The target is coenzyme PQQ synthesis protein D from Intestinibacter bartlettii.

Target sequence: MWFNVIMKIKSGYIFRNIADQPMVIPVSDRIADFNGIISLNEAGAFLWRLLEPGAERDELISALLGEYDLSRTDAEKDVDDFIKILSERNVLENQ

Starting antibody Fv, with its heavy chain (HC) and light chain (LC) each numbered sequentially: VH: QVQLQQSRAELARPGASVKMSCKASGYTSTIYYMQWVKQRPGQALEWIGYILMALGTPKNNQKFKDKATLTADKSSSTAYMQLSSLTSDDSAVYYCARTLIYYYYWGQGTTLTVSS VL: DIVLTQSPAILSVTPGDSVSLSCRASQSVSDRLHWYQQRSHESPRLLITYATTLSSGIPSRFSGNGSGTDFTLNINSVETEDFGMYFCQQLTRGSRTFGGGTKLEIK

The two are predicted to dock like this:
């Protein structure tokens, strides 16, 4: 049986709205990572804020379904795509 | 096991305000919506609004925009609903409820009686 | 506002019968529809989420289908504990209106 894994944003990334554009900026010891600035859409910013202290996949899907008019299937896909992008950018703690 | 404990029944006069609470226990995450529902005797359920506990952001049914104010204290896992400018139409049972995709919990209800 | 019309208003059945309850939305709600059961003097109980997904702990004799505007709750072989009120709820854009309900009662 599989239980949901808690995913959490690594320390050293800050969230900012710059000219109405949500962005994630590496700071401190993350400046040398060469990940660059991550530009987020509105839904991505919403998910990022929930992921900062840690969240499970199903919690993120449920939150997205509560915040936006998505089908369950679309919300699941959007969360999985978002997690995949963050994992590829190496911004999630120990996976 | 998750439980939602609602505050005691209220008796109020027209024009007053009341503040009800709903405390969640048995669950450590704040990533859920606490919704509030009104039910007058013999009538259907009526959605008032919800609040995302983790962010404290409420969303109200437009019908209740000026009637109900939703707030949250995530450190105590407690959601609050304040009803203002009470009339006899506000006499009802009020439920809190939380929903995730696979889980659903309701509080026991708080009865509000508004009488002159 | 999206109006949910439930039919029939009252459904009288004998235990063992199979029944279908209808919920029709005034405009599309995609799959964003829940079904609840409410027995006399109890809090509502979630049966079905997002049109078709059985909630945790709900017997498999309950099922839901539909999408868009037409939704059905099925109860296969009604049991005595199933009598009570049934409500649908739609969940679009922070508007979460309920239907008027169907009373399932013993014939």

All structures and binding effects described here are computed predictions, not laboratory measurements.

## Variant 1

LC T92D replaces a threonine that grazes target Asp69. The predicted binding call is a large loss, and the starting design remains the parent sequence, the one on which new mutations are made. The variant has no reliable modelled position on the target. A carboxylate placed beside Asp69 probably repels it.

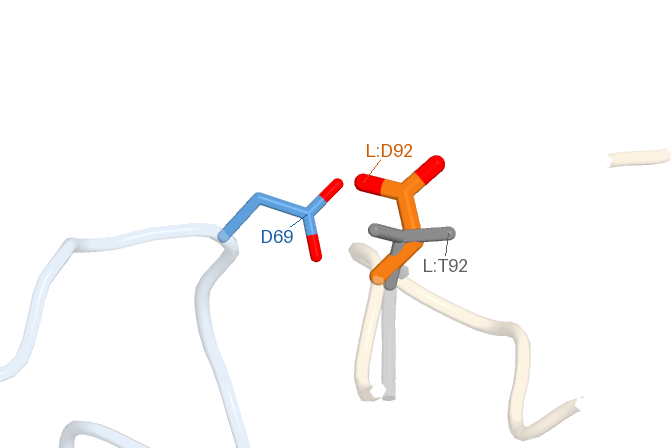
LC T92D near target Asp69, overlaid on the parent pose, with the old side chain gray, the new one orange and the target blue. Throughout, dashed lines are the polar contacts of just the one model drawn; the discussion ignores those that don't recur across predictions.

## Variant 2

In HC S29E + HC I101V + LC D31E, the original serine hydrogen-bonds to target Glu59, the isoleucine rests against target Ile61, Ser62 and Leu65, and the aspartate meets target Ser71 and the Arg72 backbone. Predicted engagement fades sharply, and no dependable complex emerges. Glutamate facing Glu59 may be repelled, although the mutations are not tested separately.

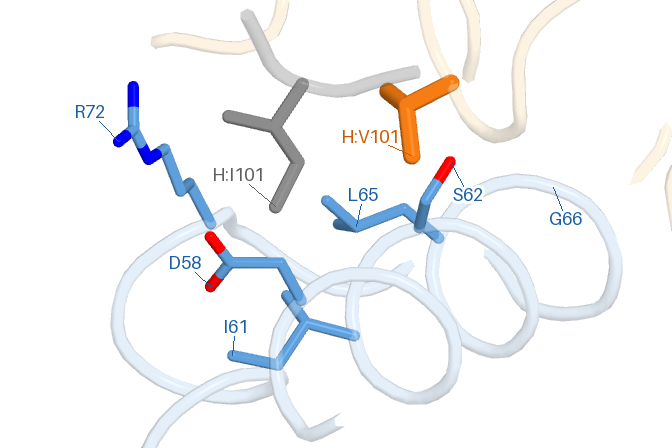
HC I101V overlaid on the parent pose, near target Ile61, Ser62 and Leu65.

## Variant 3

LC S55A removes a hydroxyl from a CDR-L2 residue that has no lasting target contact. Binding is predicted to improve, and this variant becomes the parent sequence. The alanine makes no steady contact either, while HC Tyr102 loses its hydrogen bond to target Arg72 and LC Arg93 its salt bridge to target Asp69. The contacts do not explain the gain.

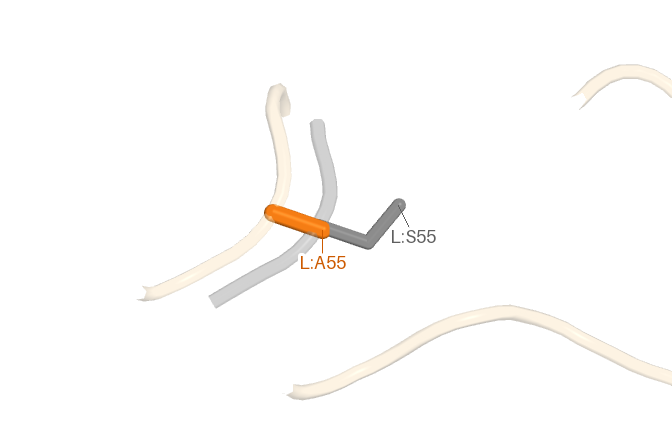
LC S55A, with no target residue close enough to be drawn.

## Variant 4

HC S29N + HC Y33F + LC Y50N + LC R96M alters both chains. HC Ser29 bonds to target Glu59, and HC Tyr33 contacts target Ala63, Gly66 and Glu67. LC Tyr50 lies against target Leu65 and Arg72, while LC Arg96 skims Leu65 and Gly66.

Affinity is estimated to be far below that of the parent sequence. With no trustworthy pose, this variant alone cannot show whether altered hydrogen bonding or lost packing is responsible.

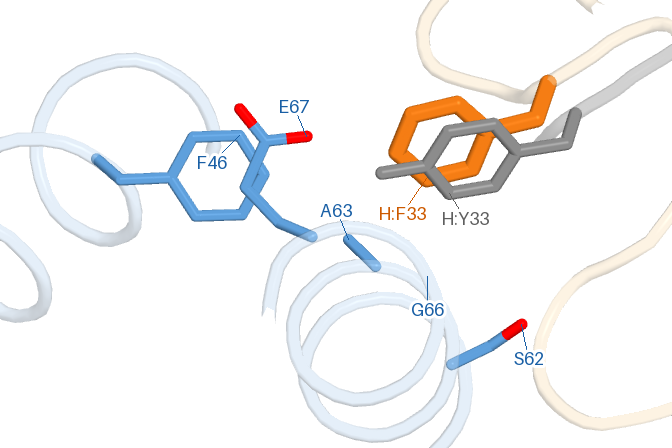
HC Y33F overlaid on the parent pose, near target Ala63, Gly66 and Glu67.

## Variant 5

HC Y33F alone removes the hydroxyl from a tyrosine that hydrogen-bonds to target Glu67 and to the backbone of Ala63 and Glu67. Predicted affinity is maintained, and the parent sequence stays. Phenylalanine still covers target Ala63 and Gly66, and LC Arg96 gains a bond to the Gly66 backbone. The ring seems to matter more than its hydroxyl.

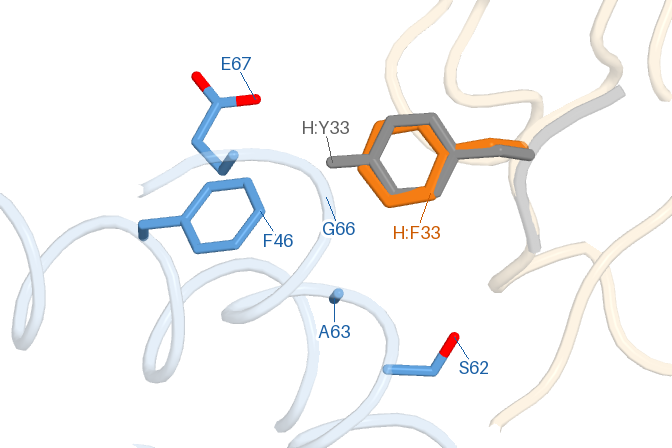
HC Y33F beside target Phe46, Ala63, Gly66 and Glu67.

## Variant 6

In HC Y27K + HC I31R + HC L52M + LC R93G, the original tyrosine bonds to target Glu59, and the isoleucine nestles against target Leu50, Ala55 and Glu59. The leucine touches target Phe46, and the arginine meets target Glu67 and Asp69. The computed binding call is a large loss.

HC Lys27 holds no steady contact, HC Met52 shifts to target Leu50, and LC Gly93 keeps only the backbone bond to Asp69. HC Arg31 gains a salt bridge to target Glu59 and a bond to the Gly54 backbone, which apparently cannot make up for the contacts given away.

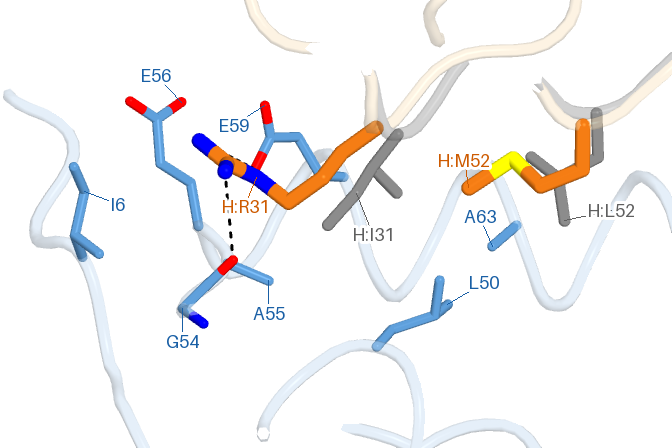
HC I31R + HC L52M near target Leu50, Gly54, Ala55 and Glu59.

## Variant 7

HC Y27R + HC I31Y + HC Y103W + LC D31E changes two HC neighbours of target Glu59, the noncontacting HC Tyr103, and the LC aspartate beside target Ser71 and Arg72. Modelled engagement weakens greatly, leaving the binder's placement uncertain. Tyrosine may fit poorly where HC Ile31 meets target Leu50 and Ala55, but its effect is not isolated.

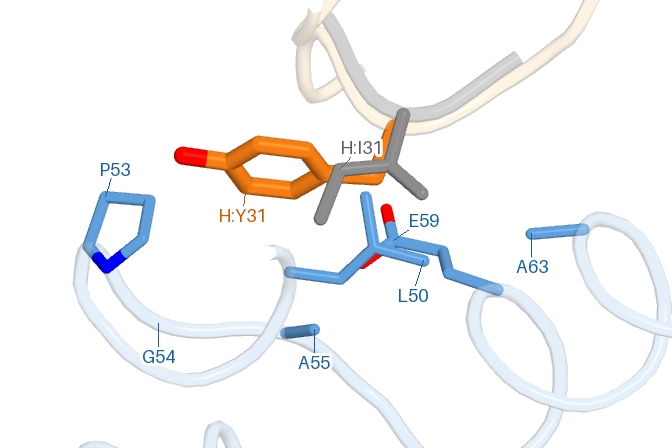
HC I31Y near target Leu50, Ala55 and Glu59.

## Variant 8

In HC T57I + HC I101H + LC T92S, only HC Ile101 starts with substantial contacts, against target Asp58, Ile61 and Ser62. Binding is predicted to be impaired. The histidine merely brushes those residues, HC Ile57 has no steady contact, and LC Ser92 grazes target Asp69 as threonine does. Looser packing at HC position 101 may be the cost in this combination.

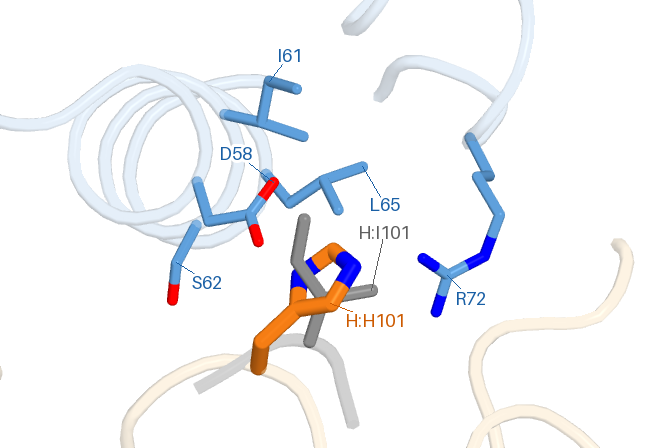
HC I101H beside target Asp58, Ile61 and Ser62.

## Variant 9

LC T92S alone trims a methyl group from the threonine at the edge of target Asp69. Estimated affinity is close to that of the parent sequence, which is retained. Serine keeps the faint contact, and LC Arg32 adds packing against target Leu70. The previous loss therefore probably involves one or both HC mutations.

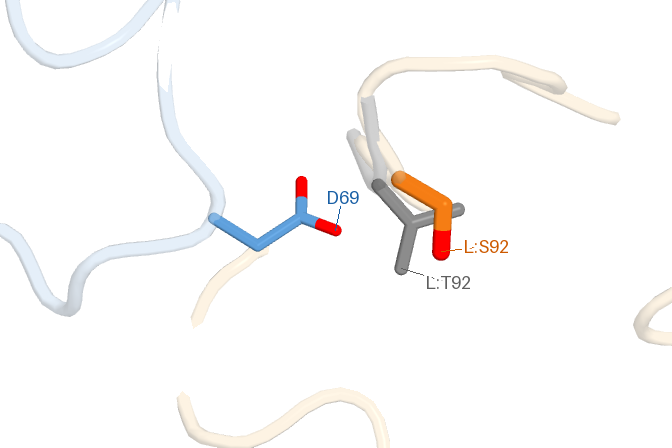
LC T92S beside target Asp69.

## Variant 10

HC I31L + HC Y50W + HC Y103F + LC R32H changes the isoleucine on target Leu50, Ala55 and Glu59, a tyrosine bonded to the target Gly66 backbone, and a noncontacting tyrosine. It also replaces LC Arg32, which forms a salt bridge with target Asp69 and bonds to the backbone of Leu65, Tyr68 and Leu70.

Predicted affinity decreases steeply, and no credible pose is found. Histidine is shorter than arginine and mostly neutral, so it probably cannot sustain that network, though the other mutations may contribute.

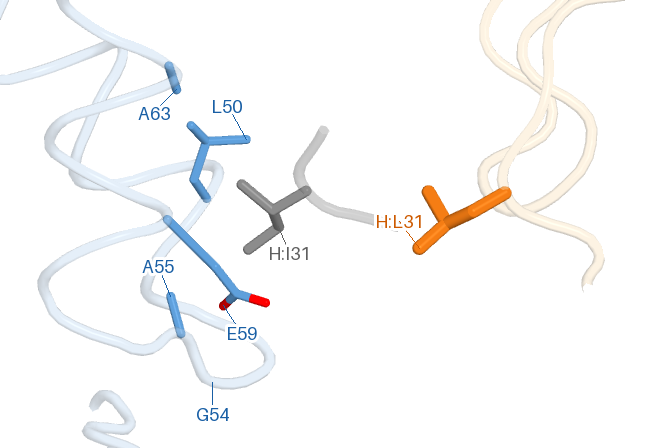
HC I31L overlaid on the parent pose, near target Leu50, Ala55 and Glu59.

## Variant 11

LC Y50G removes the side chain lying against target Leu65 and Arg72. The predicted binding call is a large loss, with no well-defined complex. The ring likely supplies a broad surface for the leucine and arginine to rest on, and glycine may also loosen the antibody loop.

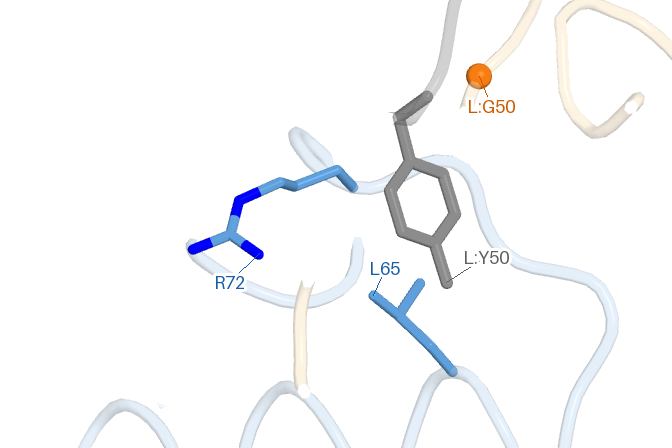
LC Y50G beside target Leu65 and Arg72.

## Variant 12

LC Y50N puts a small amide in place of the same ring on target Leu65 and Arg72. Predicted engagement fades sharply, again without a reliable pose. A small polar group seems unable to replace the aromatic surface. This mutation alone could account for the result of variant 4.

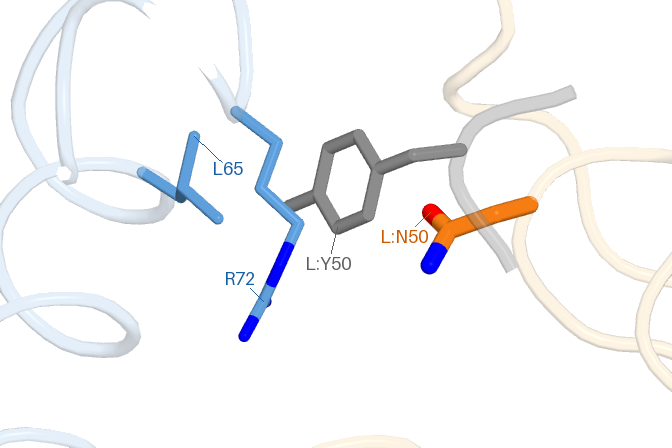
LC Y50N beside target Leu65 and Arg72.

## Variant 13

HC Y27I + HC S29Q + HC L55A + LC R32F replaces the tyrosine and serine bonded to target Glu59, the leucine covering target Phe46, Arg49 and Leu50, and the arginine gripping the target's Asp69 loop. Modelled binding is severely impaired, and the new contacts cannot be assigned. Alanine offers less nonpolar surface and the phenylalanine side chain cannot donate hydrogen bonds, so several losses may add up.

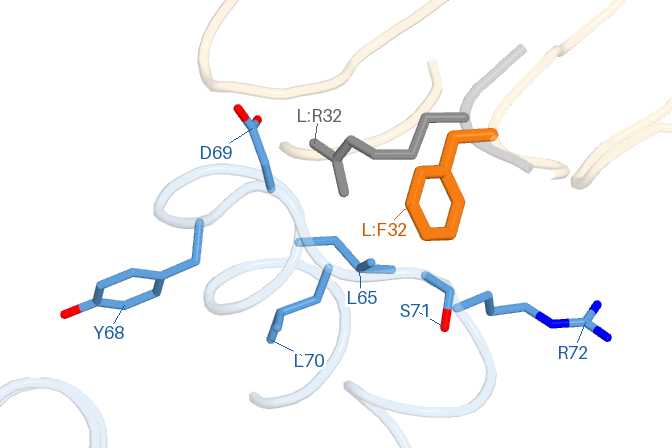
LC R32F overlaid on the parent pose, near target Leu65, Tyr68, Asp69 and Leu70.

## Variant 14

HC S29D + HC Y33H + LC R96L changes the serine bonded to target Glu59, the ring over target Ala63 and Gly66, and an arginine lightly touching target Leu65 and Gly66. Affinity is estimated to be far lower than that of the parent sequence. No convincing pose results. Repulsion between the new aspartate and Glu59 is one possible cause, echoing variant 2.

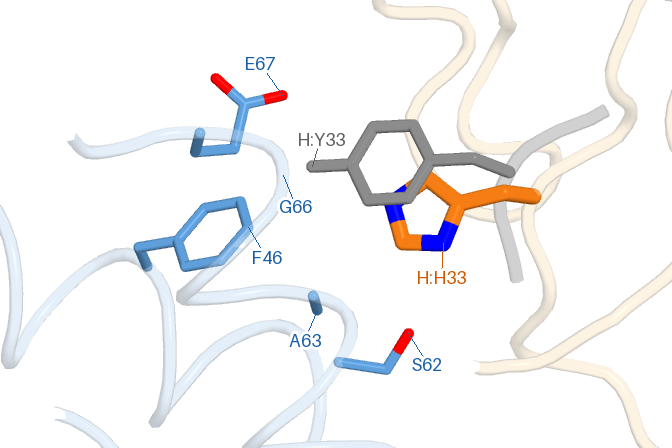
HC Y33H near target Ala63, Gly66 and Glu67.

## Variant 15

In HC Y27K + HC Y33K + LC Y50L + LC L91H, the original tyrosines contact target Glu59, the Ala63 to Glu67 stretch, and Leu65 with Arg72, respectively. The original leucine skims target Asp69. Computed affinity decreases greatly, and the pose is unresolved. Removing several rings at once probably strips away too much packing surface.

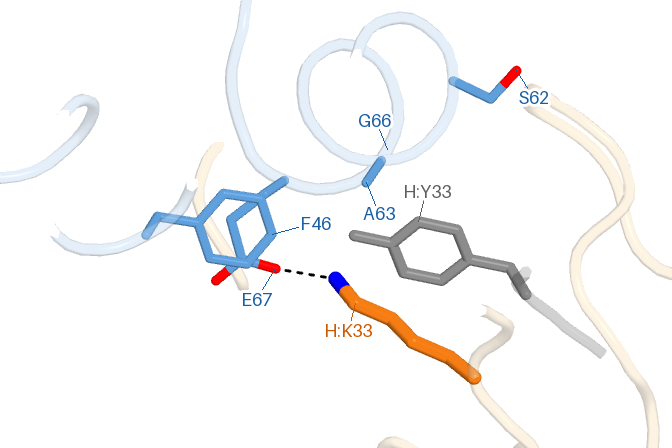
HC Y33K near target Phe46, Ala63, Gly66 and Glu67.

## Variant 16

LC T53Y enlarges a threonine that hydrogen-bonds to target Arg72. The predicted binding call is essentially no change, so the parent sequence stays. The tyrosine trades that bond for packing, while HC Ile101 and HC Tyr102 also gain contacts with Arg72. These changes may roughly cancel.

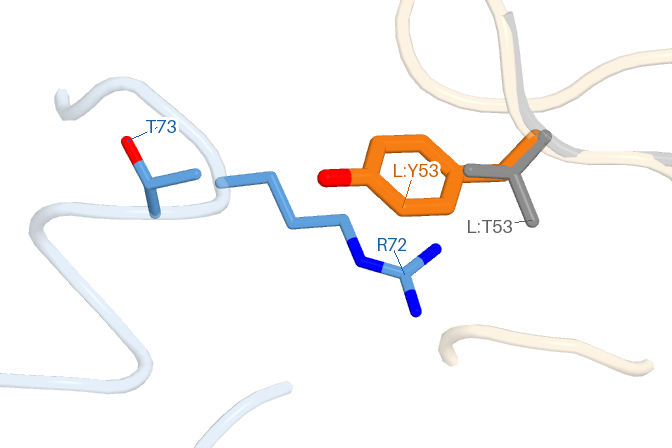
LC T53Y beside target Arg72 and Thr73.

## Variant 17

HC Y33F + HC G56E + HC L100D + HC I101H spans the heavy-chain loops. HC Tyr33 contacts target Ala63, Gly66 and Glu67, and HC Gly56 has no steady partner. HC Leu100 leans on target Glu59, and HC Ile101 on target Asp58, Ile61 and Ser62. Predicted engagement intensifies, and all four mutations enter the parent sequence.

HC His101 rests against Asp58 and hydrogen-bonds to it, while its backbone bonds to Ser62. HC Phe33 covers Ala63, Gly66 and Glu67, HC Asp100 grazes Ser62, and HC Glu56 finds no lasting contact. HC Tyr50 and HC Tyr102 gain bonds to target Glu67 and Glu56, respectively, whereas HC Tyr27 loses its bond to Glu59 and LC Asp31 releases target Ser71 and Arg72. Histidine sits more closely than in variant 8, perhaps because its new neighbour repositions the loop, but no single mutation can take the credit.

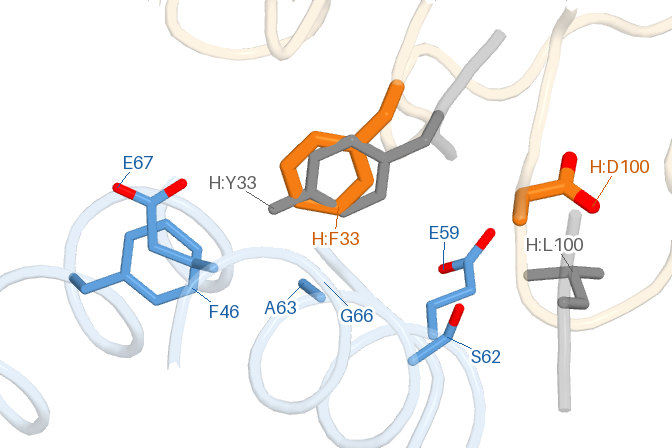
HC Y33F + HC L100D near target Glu59, Ser62, Ala63, Gly66 and Glu67.

## Variant 18

In HC Y102R + HC Y103G + LC T92S, HC Tyr102 starts out bonded to target Asn4 and Glu56, HC Tyr103 has no steady contact, and LC Thr92 now bonds to target Asp69. Binding is predicted to improve, and all three mutations are kept.

Neither new HC residue holds on to the target, and LC Ser92 only brushes Asp69. However, HC His101 gains packing against target Glu59, and the LC Arg93 backbone bonds to Asp69. The benefit may be indirect, through a more adaptable CDR-H3 or added positive charge near an acidic surface.

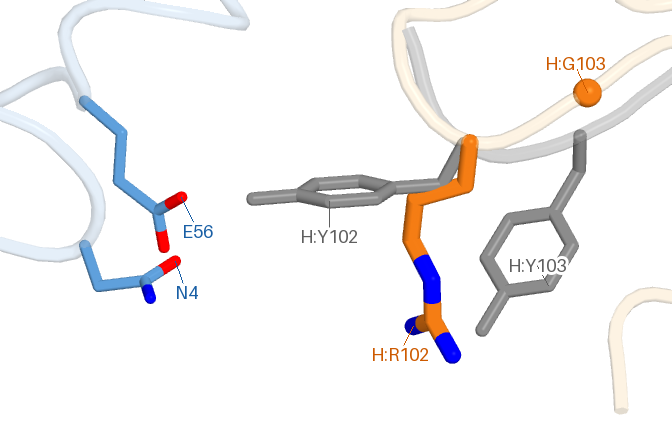
HC Y102R + HC Y103G near target Asn4 and Glu56.

## What the predictions favor

Variant 18 is the best design overall, with predicted binding far better than at the start. It carries HC Y33F + G56E + L100D + I101H + Y102R + Y103G and LC S55A + T92S.

Final sequence: VH: QVQLQQSRAELARPGASVKMSCKASGYTSTIYFMQWVKQRPGQALEWIGYILMALETPKNNQKFKDKATLTADKSSSTAYMQLSSLTSDDSAVYYCARTDHRGYYWGQGTTLTVSS VL: DIVLTQSPAILSVTPGDSVSLSCRASQSVSDRLHWYQQRSHESPRLLITYATTLASGIPSRFSGNGSGTDFTLNINSVETEDFGMYFCQQLSRGSRTFGGGTKLEIK

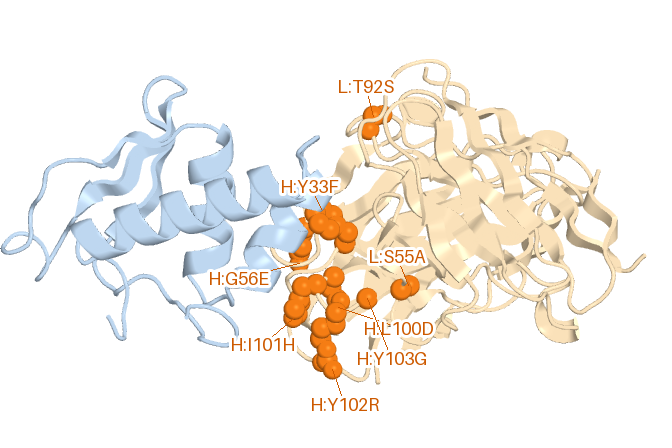
The whole final complex, with the target pale blue, the binder pale orange and the side chains that differ from the start as orange spheres.

The predictions favor nonpolar side chains over the target's helical face. HC Ile31, Leu52 and Leu55 cover the patch around target Phe46, Leu50 and Ala55, and either phenylalanine or tyrosine at HC position 33 lies over target Ala63 and Gly66. HC position 101 suits isoleucine or, with the accompanying mutations of variant 17, histidine against target Asp58.

The target's acidic groups and exposed backbone favor hydrogen-bond donors and positive charge. HC Ser29 pairs with target Glu59, HC Tyr50 with target Glu67, and LC Arg32 with the target's Asp69 loop. LC Arg93 reaches target Glu42 and Asp69, and LC Arg96 the target Gly66 backbone.

The clearest changes to avoid are aspartate at LC position 92 and a small residue in place of LC Tyr50, although that ring is not among the final design's main contacts. Acids at HC position 29 and replacements of HC Tyr27, HC Ile31 or LC Arg32 are also disfavored, with less certainty because they appear only in combinations.